Target, the putative regulatory protein MalR from Bacteroidota: MNPRKENSTNHINELYWKDRCGIAFTLATIGGRWKINILSYLLNEGKLRYSELRKRLVGISERMLIAKLKELEHDKLINRIVYQQVPPKVEYELTELGRSLEEILNLMDRWGEDNLPESML

Starting nanobody, numbered sequentially along the chain: EVQLLESGGGLVQPGGSLRLSCAASGRSSSLNVMGWFRQAPGKGREFVATINLARGTTYYGDSVKGRFTISRDNSKNTAYLQMNSLRAEDTAVYYCAANRLWSSNYPSEESYRYWGQGTQVTVSS

Structure prediction before any mutation:
Amino acid sequence: MNPRKENSTNHINELYWKDRCGIAFTLATIGGRWKINILSYLLNEGKLRYSELRKRLVGISERMLIAKLKELEHDKLINRIVYQQVPPKVEYELTELGRSLEEILNLMDRWGEDNLPESML
Amino acid sequence: EVQLLESGGGLVQPGGSLRLSCAASGRSSSLNVMGWFRQAPGKGREFVATINLARGTTYYGDSVKGRFTISRDNSKNTAYLQMNSLRAEDTAVYYCAANRLWSSNYPSEESYRYWGQGTQVTVSS
Repeated sequence: MNPRKENSTNHINELYWKDRCGIAFTLATIGGRWKINILSYLLNEGKLRYSELRKRLVGISERMLIAKLKELEHDKLINRIVYQQVPPKVEYELTELGRSLEEILNLMDRWGEDNLPESML
Repeated sequence: EVQLLESGGGLVQPGGSLRLSCAASGRSSSLNVMGWFRQAPGKGREFVATINLARGTTYYGDSVKGRFTISRDNSKNTAYLQMNSLRAEDTAVYYCAANRLWSSNYPSEESYRYWGQGTQVTVSS
């Protein structure tokens, strides 16, 4: 287990949600620009390699993608699967806990689609 | 917005075949689920079939399994329902349905945000 820095964004969020509602915990766990998109691609497409995720997440840096995948794995939302073959193959997939976010992700999309500005229609 | 347009309905004899098409337009490139429901007079909508567009996996209602096949063309924006060995009880309005995100609750209407107007299929001797 890799301990987080005391002042990291994830650590600070954990401190704030400790005595707060479940929405705060959810935001600390899956919030931010990239985690929702990673979870959505894995929900839709199943297991994906690192390079496949990076290709889908236009504009993400390698450093950022690696960091978000580590956070998601730490929070038990995704598995990192290493296949013992030559060359090694590594894929990511949702855990059962990760798949339980399916309804939340669908509701977020519905709200977004219902509230798109006219310029995006 | 996303618009779905069904076609291919009509009158057919028992044992016959029909192929329904559903073309998606508008902001449709991010759809990941397309499927079909049907509604007979005086009944609720019944799940018929769905396809996960990213994985290509297909799912069917028990009443149509083995007789109906859902597929899509090389475009991600059109789904097809091949209906074989049609029976009188297949008579219904068939609705295309779609969603941006996959759902394990795919037999439920609430899993689909976008709906077509429906196309009539009548199986009559």

Every structure and binding outcome here is predicted by computation, and none is measured.

## Round 1: Asn99 and Trp102

What happens if we make two swaps in the binder's CDR3 loop, asparagine 99 to aspartate and tryptophan 102 to serine?

Result: The modelled interaction gets much weaker than in the starting design, which remains our reference. There, Asn99 hydrogen-bonds to the target's Asn106, and the backbone of Trp102 to the target's Asn44. The variant has no reliable placement. Either added negative charge near an acidic surface or the missing ring could be responsible.

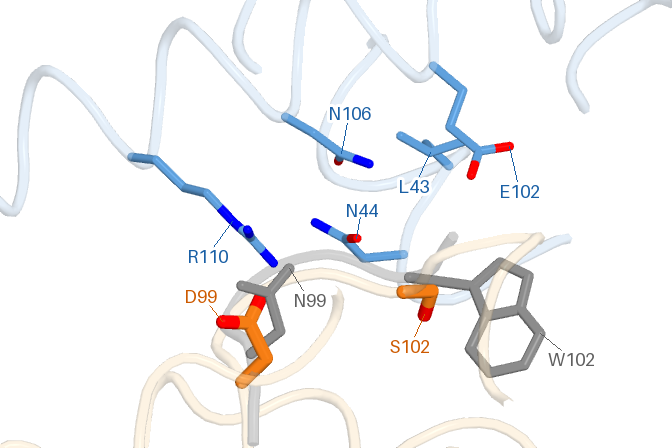
Asparagine 99 to aspartate and tryptophan 102 to serine near the target's Asn44 and Asn106, with old side chains gray, new ones orange and target residues blue. Each close-up shows one of several predicted models, with close polar atoms joined by dashes; the description keeps to bonds found in a majority of the models.

## Round 2: Leu101

How does the binder fare with leucine 101 to serine, also in CDR3?

Result: The swap is predicted to be harmful. Leucine rests against the target's helical Leu105, Asn106 and Asp109. Serine offers a hydrogen bond to Asp109 instead, while the binder's Asn99 loses its bond to Asn106. A small polar group seems a poor substitute for that nonpolar packing.

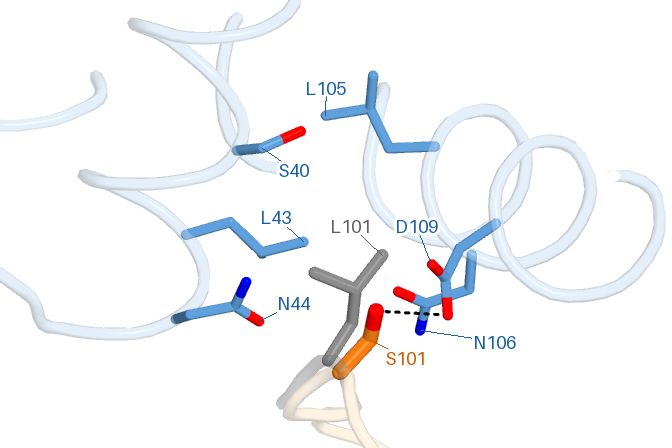
Leucine 101 to serine, with the target's Leu105, Asn106 and Asp109.

## Round 3: Arg27

What does arginine 27 to leucine do in the binder's CDR1?

Result: This variant is inferior by the score. Arginine forms a salt bridge with the target's Glu113, whereas leucine finds no lasting partner. The lost charge pairing is the likely cost.

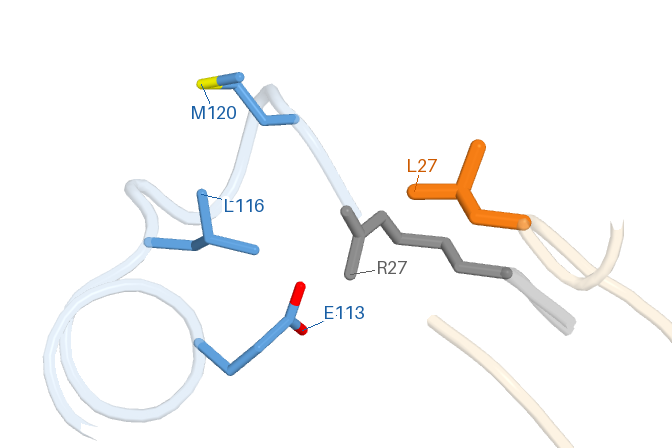
Arginine 27 to leucine, with the target's Glu113, Leu116 and Met120.

## Round 4: Ser103

What should we expect from serine 103 to arginine in the binder's CDR3?

Result: The swap is predicted to be harmless but no real help, so the reference stands. Serine hydrogen-bonds to the target's Glu102. Arginine makes salt bridges with Glu102 and Glu103 and leans on Asn106, but also approaches the target's positive Arg110. Elsewhere, the binder's Arg27 gains contact with the target's Leu116, and its Arg55 loses a hydrogen bond to the backbone of the target's Leu43. Gains and losses may cancel.

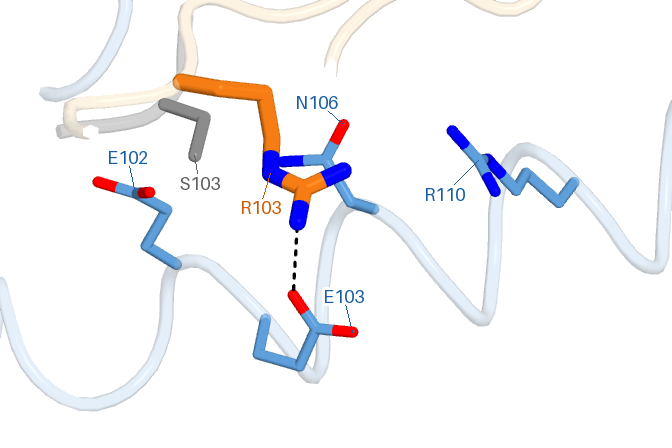
Serine 103 to arginine, with the target's Glu102, Glu103, Asn106 and Arg110.

## Round 5: Leu101 and Ser103

What if the binder takes leucine 101 to proline together with serine 103 to arginine?

Result: By the score, the pair is far inferior. No dependable pose replaces the one in which Leu101 meets the target's Leu105, Asn106 and Asp109, and Ser103 its Glu102. Since the arginine alone is tolerated, suspicion falls on proline, which constrains the backbone and lacks leucine's reach.

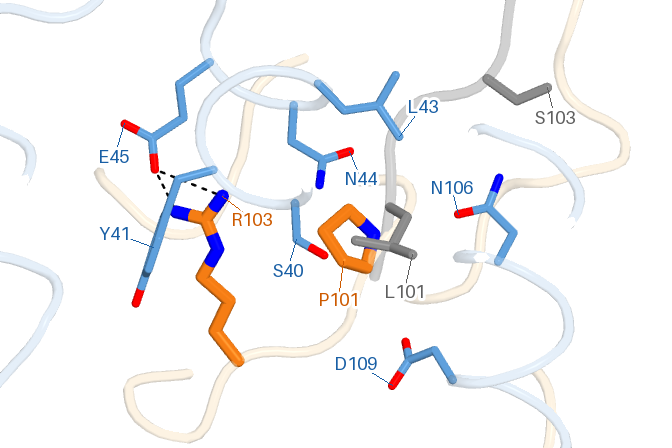
Leucine 101 to proline and serine 103 to arginine, with target residues including Leu43, Asn44, Asn106 and Asp109.

## Round 6: Arg27 and Arg55

Where do arginine 27 to serine in CDR1 and arginine 55 to alanine in CDR2 leave the binder?

Result: Its modelled interaction gets much weaker, and its position becomes uncertain. In the reference, Arg27 pairs with the target's Glu113, while Arg55 bonds to the backbone of the target's Leu43 and lies against Glu45. The short, neutral replacements probably cannot stand in for them, though we cannot divide the loss between the two.

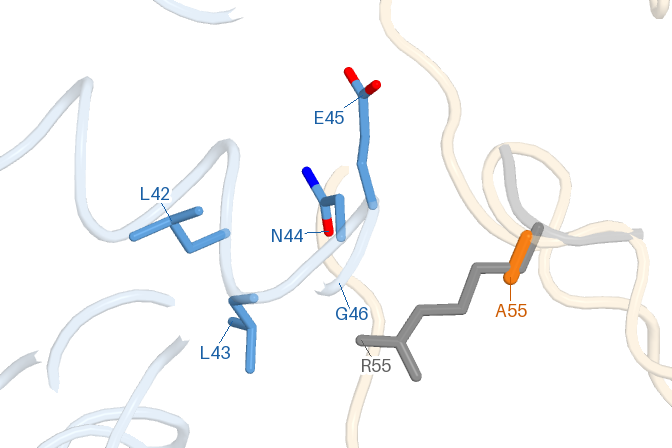
Arginine 55 to alanine, laid onto the earlier design's pose, with the target's Leu43, Asn44 and Glu45.

## Round 7: Arg113

What follows from arginine 113 to tyrosine in the binder's CDR3?

Result: The modelled interaction gets stronger, and this variant becomes the reference. Arginine touches the target's Glu113 and forms a salt bridge with Asp114, but sits close to the like-charged Arg110. Tyrosine packs against all three and hydrogen-bonds to Asp114. It plausibly removes repulsion while keeping a polar link. The gain comes even though the binder's Arg55 loses its bond to the target's Leu43.

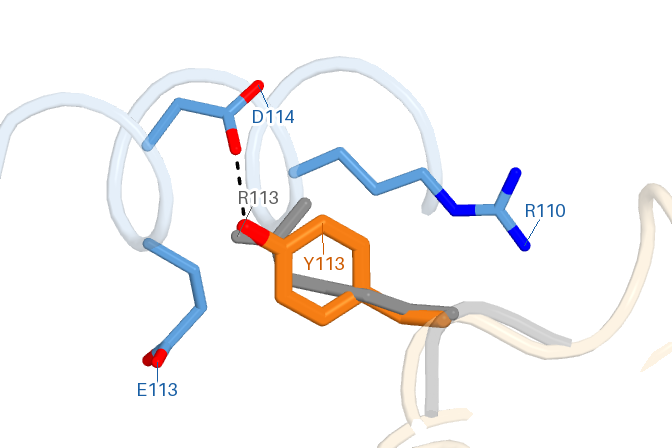
Arginine 113 to tyrosine, with the target's Arg110, Glu113 and Asp114.

## Round 8: Arg55 and Ser104

How does the binder respond to arginine 55 to phenylalanine and serine 104 to glycine?

Result: Together they are predicted to be very harmful. Beforehand, Arg55 lies against the target's Glu45, and Ser104 in CDR3 holds the target's Glu102 through both backbone and side chain. Afterwards, no pose can be trusted. Phenylalanine removes a positive charge beside an acid and glycine removes a hydroxyl, so either could matter.

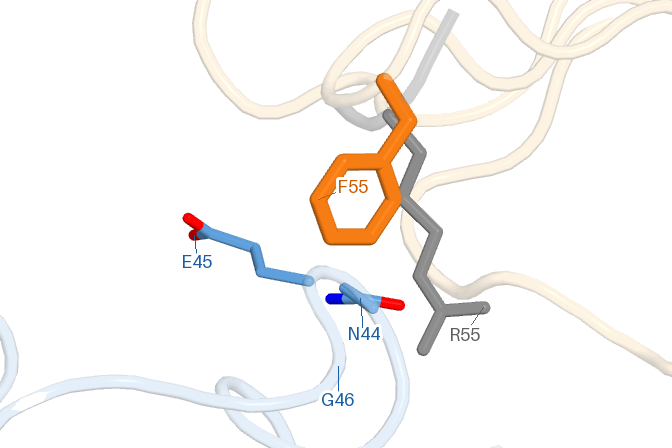
Arginine 55 to phenylalanine, with the target's Asn44, Glu45 and Gly46.

## Round 9: Val33 and Ser103

What comes of valine 33 to alanine in the binder's CDR1, paired with serine 103 to leucine?

Result: The variant is superior by the score, and both swaps enter the reference. In the previous reference Ser103 only grazes the target's Glu102, whereas leucine settles against Glu102 and Asn106. The binder's Arg27 and Leu101 also gain contact with the target's Leu116 and Leu43, respectively, while its Tyr113 loses some packing. Position 33 has no steady hold on the target either way. Leucine is thus the more visible explanation, but an indirect effect of alanine remains possible.

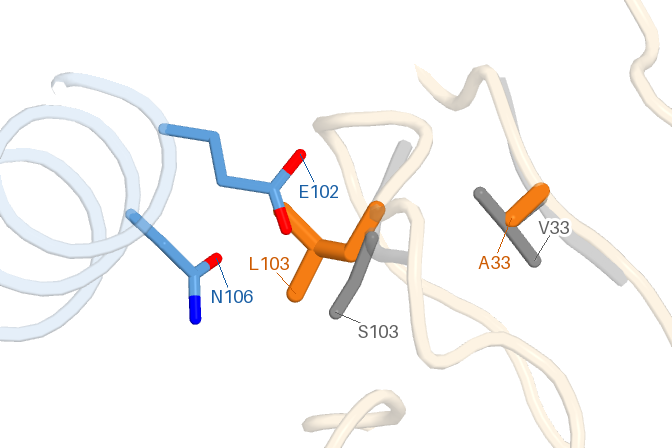
Serine 103 to leucine and valine 33 to alanine, with the target's Glu102 and Asn106.

## Round 10: Tyr114

What is the effect of tyrosine 114 to tryptophan in the binder's CDR3?

Result: The swap is predicted to be helpful and joins the reference. Tyrosine's hydrogen bond to the target's Glu113 gives way to packing by the larger ring. The binder's Tyr113 regains contact with that glutamate, while its Arg100 stops packing there. Broad aromatic cover may be worth more at this spot than one hydrogen bond.

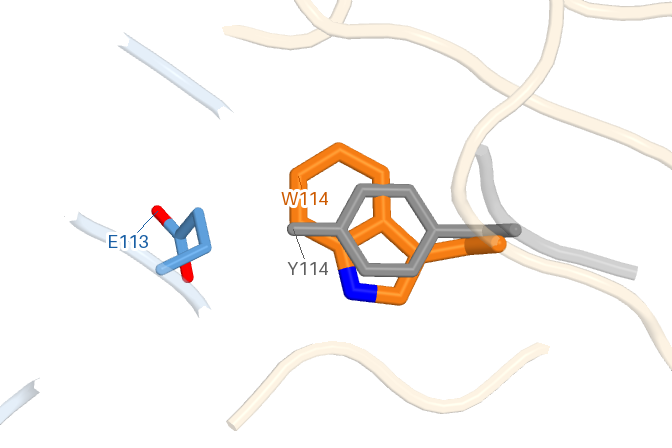
Tyrosine 114 to tryptophan, with the target's Glu113.

## Round 11: Leu103 and Ser111

What do leucine 103 to valine and serine 111 to isoleucine do in the binder's CDR3?

Result: The modelled interaction gets far weaker, with no convincing pose. In the reference, Leu103 covers the target's Glu102 and Asn106, and Ser111 just brushes its Arg110. Both replacements branch close to the backbone and might disturb the loop's shape, but neither is tested alone.

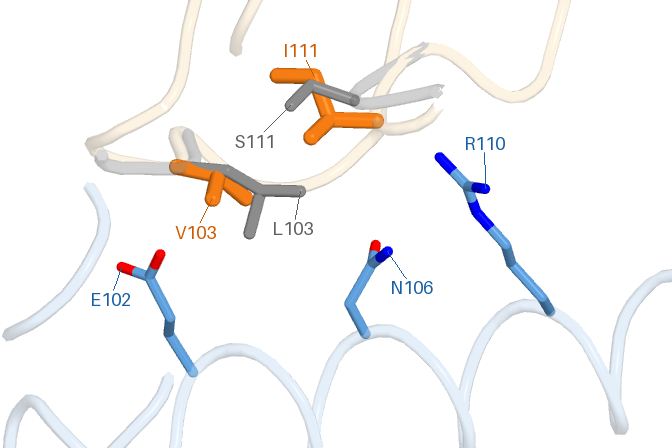
Leucine 103 to valine and serine 111 to isoleucine, laid onto the earlier design's pose, with the target's Glu102, Asn106 and Arg110.

## Round 12: Tyr113

What happens with the binder's tyrosine 113 to phenylalanine?

Result: By the score this design is far inferior, and it cannot be placed with confidence. Tyrosine lies across the target's Arg110, Glu113 and Asp114 and hydrogen-bonds to the last. Phenylalanine lacks only the hydroxyl, which suggests that a polar partner for Asp114 matters. Both tyrosine and the original arginine supply one.

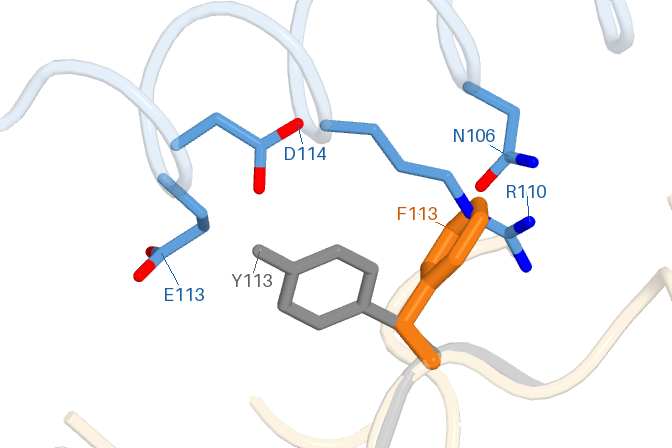
Tyrosine 113 to phenylalanine, laid onto the earlier design's pose, with the target's Arg110, Glu113 and Asp114.

## Round 13: Trp102 and Tyr113

How about tryptophan 102 to phenylalanine with tyrosine 113 to arginine in the binder?

Result: The combination is predicted to be harmful. Phe102 keeps the backbone bond to the target's Asn44. Arg113 forms a salt bridge with the target's Asp114 and touches Arg110, but lacks tyrosine's packing on Glu113 and Asp114. The target's Arg110 also loses a hydrogen bond from the binder's Asn99 and gains one to the backbone of the binder's Tyr112. The loss fits round 7, although this pair cannot separate the causes.

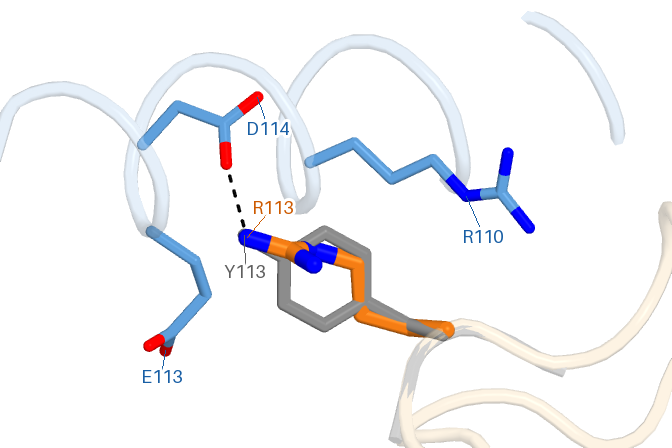
Tyrosine 113 to arginine, with the target's Arg110, Glu113 and Asp114.

## Round 14: Trp102

And what does the binder's tryptophan 102 to phenylalanine do alone?

Result: The modelled interaction gets weaker, so the previous loss need not come from arginine. The backbone bond to the target's Asn44 survives, and local contacts do not explain the outcome. Farther off, the binder's Asn99 loses its bond to the target's Arg110, and its Tyr113 slips off the target's Glu113. Perhaps the larger ring helps position CDR3.

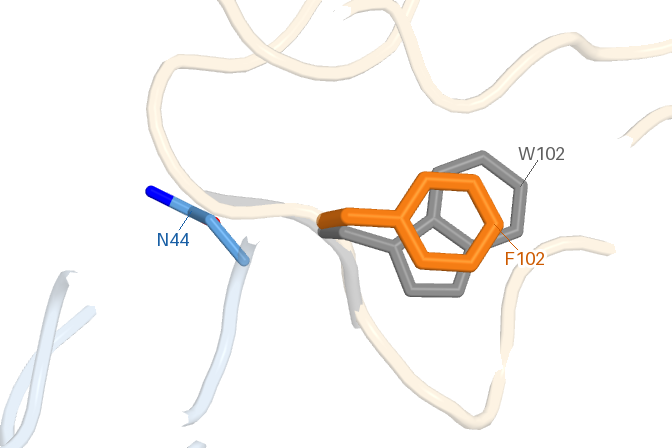
Tryptophan 102 to phenylalanine, with the target's Asn44.

## Round 15: Ser104

What do we get from the binder's serine 104 to leucine?

Result: This swap is predicted to be very harmful. Leucine retains the backbone bond to the target's Glu102 and packs against that residue and the target's Arg99, but cannot make serine's side-chain hydrogen bond. The missing hydroxyl, the added bulk or both may be the cause.

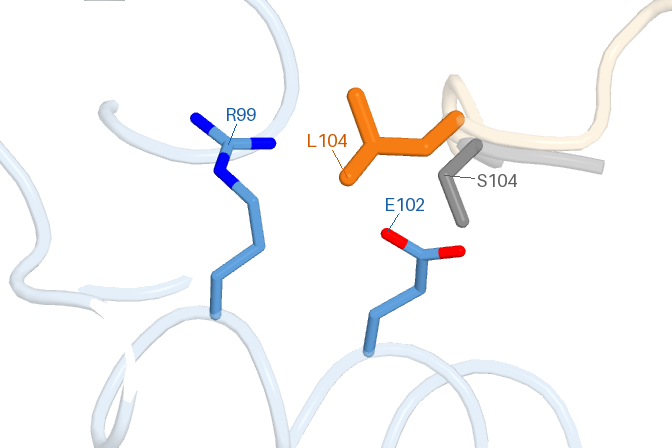
Serine 104 to leucine, with the target's Arg99 and Glu102.

## Round 16: Asn32

How does asparagine 32 to tyrosine play out in the binder's CDR1?

Result: The modelled interaction is essentially unchanged, and the reference keeps asparagine. Both side chains touch the target's Asn44, and tyrosine adds packing and a hydrogen bond with Glu45. Extra contacts do not guarantee a predicted gain.

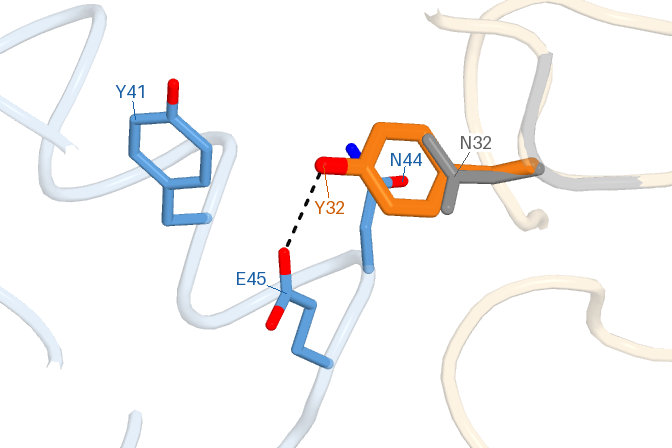
Asparagine 32 to tyrosine, with the target's Tyr41, Asn44 and Glu45.

## Round 17: Asn99

What is the outcome of the binder's asparagine 99 to histidine?

Result: The variant is far inferior by the score. Asparagine hydrogen-bonds to the target's Asn106 and Arg110, while histidine holds no steady contact. An amide can both donate and accept hydrogen bonds, and the bulkier ring probably cannot match its geometry.

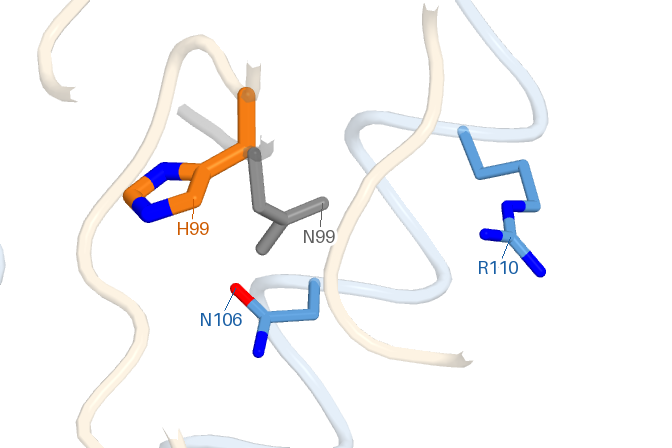
Asparagine 99 to histidine, with the target's Asn106 and Arg110.

## What the predictions favor

The best design is the reference from round 10, far superior to the start by the score and with a confidently predicted interface. It carries valine 33 to alanine, serine 103 to leucine, arginine 113 to tyrosine and tyrosine 114 to tryptophan.

Final nanobody: EVQLLESGGGLVQPGGSLRLSCAASGRSSSLNAMGWFRQAPGKGREFVATINLARGTTYYGDSVKGRFTISRDNSKNTAYLQMNSLRAEDTAVYYCAANRLWLSNYPSEESYYWWGQGTQVTVSS

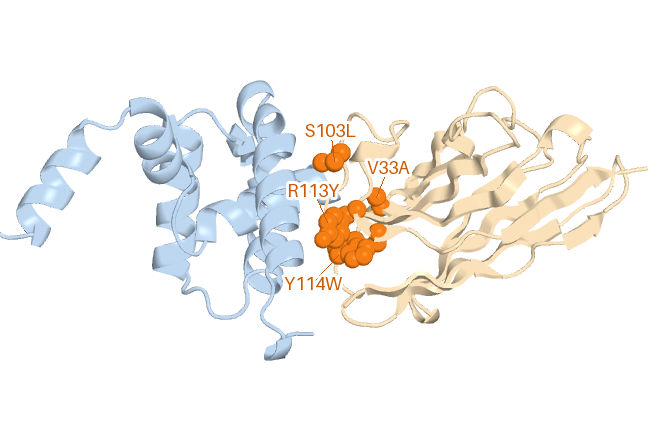
The final complex, with the target pale blue, the binder pale orange and side chains that differ from the start as orange spheres.

The predictions favor a binder that lays CDR3 along the target's helical stretch from Glu102 to Asp114. They prefer small polar side chains at two binder positions: Asn99, facing the target's Asn106 and Arg110, and Ser104, facing its Glu102. Between them, the binder's Leu101 supplies nonpolar packing on the target's Leu43, Leu105 and Asn106, and its Trp102 does better than a smaller ring. The binder's Leu103 fits too, though its benefit is seen only alongside Ala33.

Around the target's Glu113 and Asp114, the predictions favor positive charge from the binder's Arg27, a hydroxyl-bearing ring at its position 113 and a broad ring at its position 114. The binder's Arg100, never swapped, adds salt bridges to the target's Asp109 and Glu113. Its CDR1 and CDR2 cover the target's Asn44 and Glu45, where binder position 32 accepts either asparagine or tyrosine.

The predictions argue against shrinking the binder's Leu101 or Trp102, putting bulkier groups at its positions 99 and 104, or removing the charge of its Arg27 or the hydroxyl of its Tyr113. They also suggest caution with positive charge beside the target's Arg110.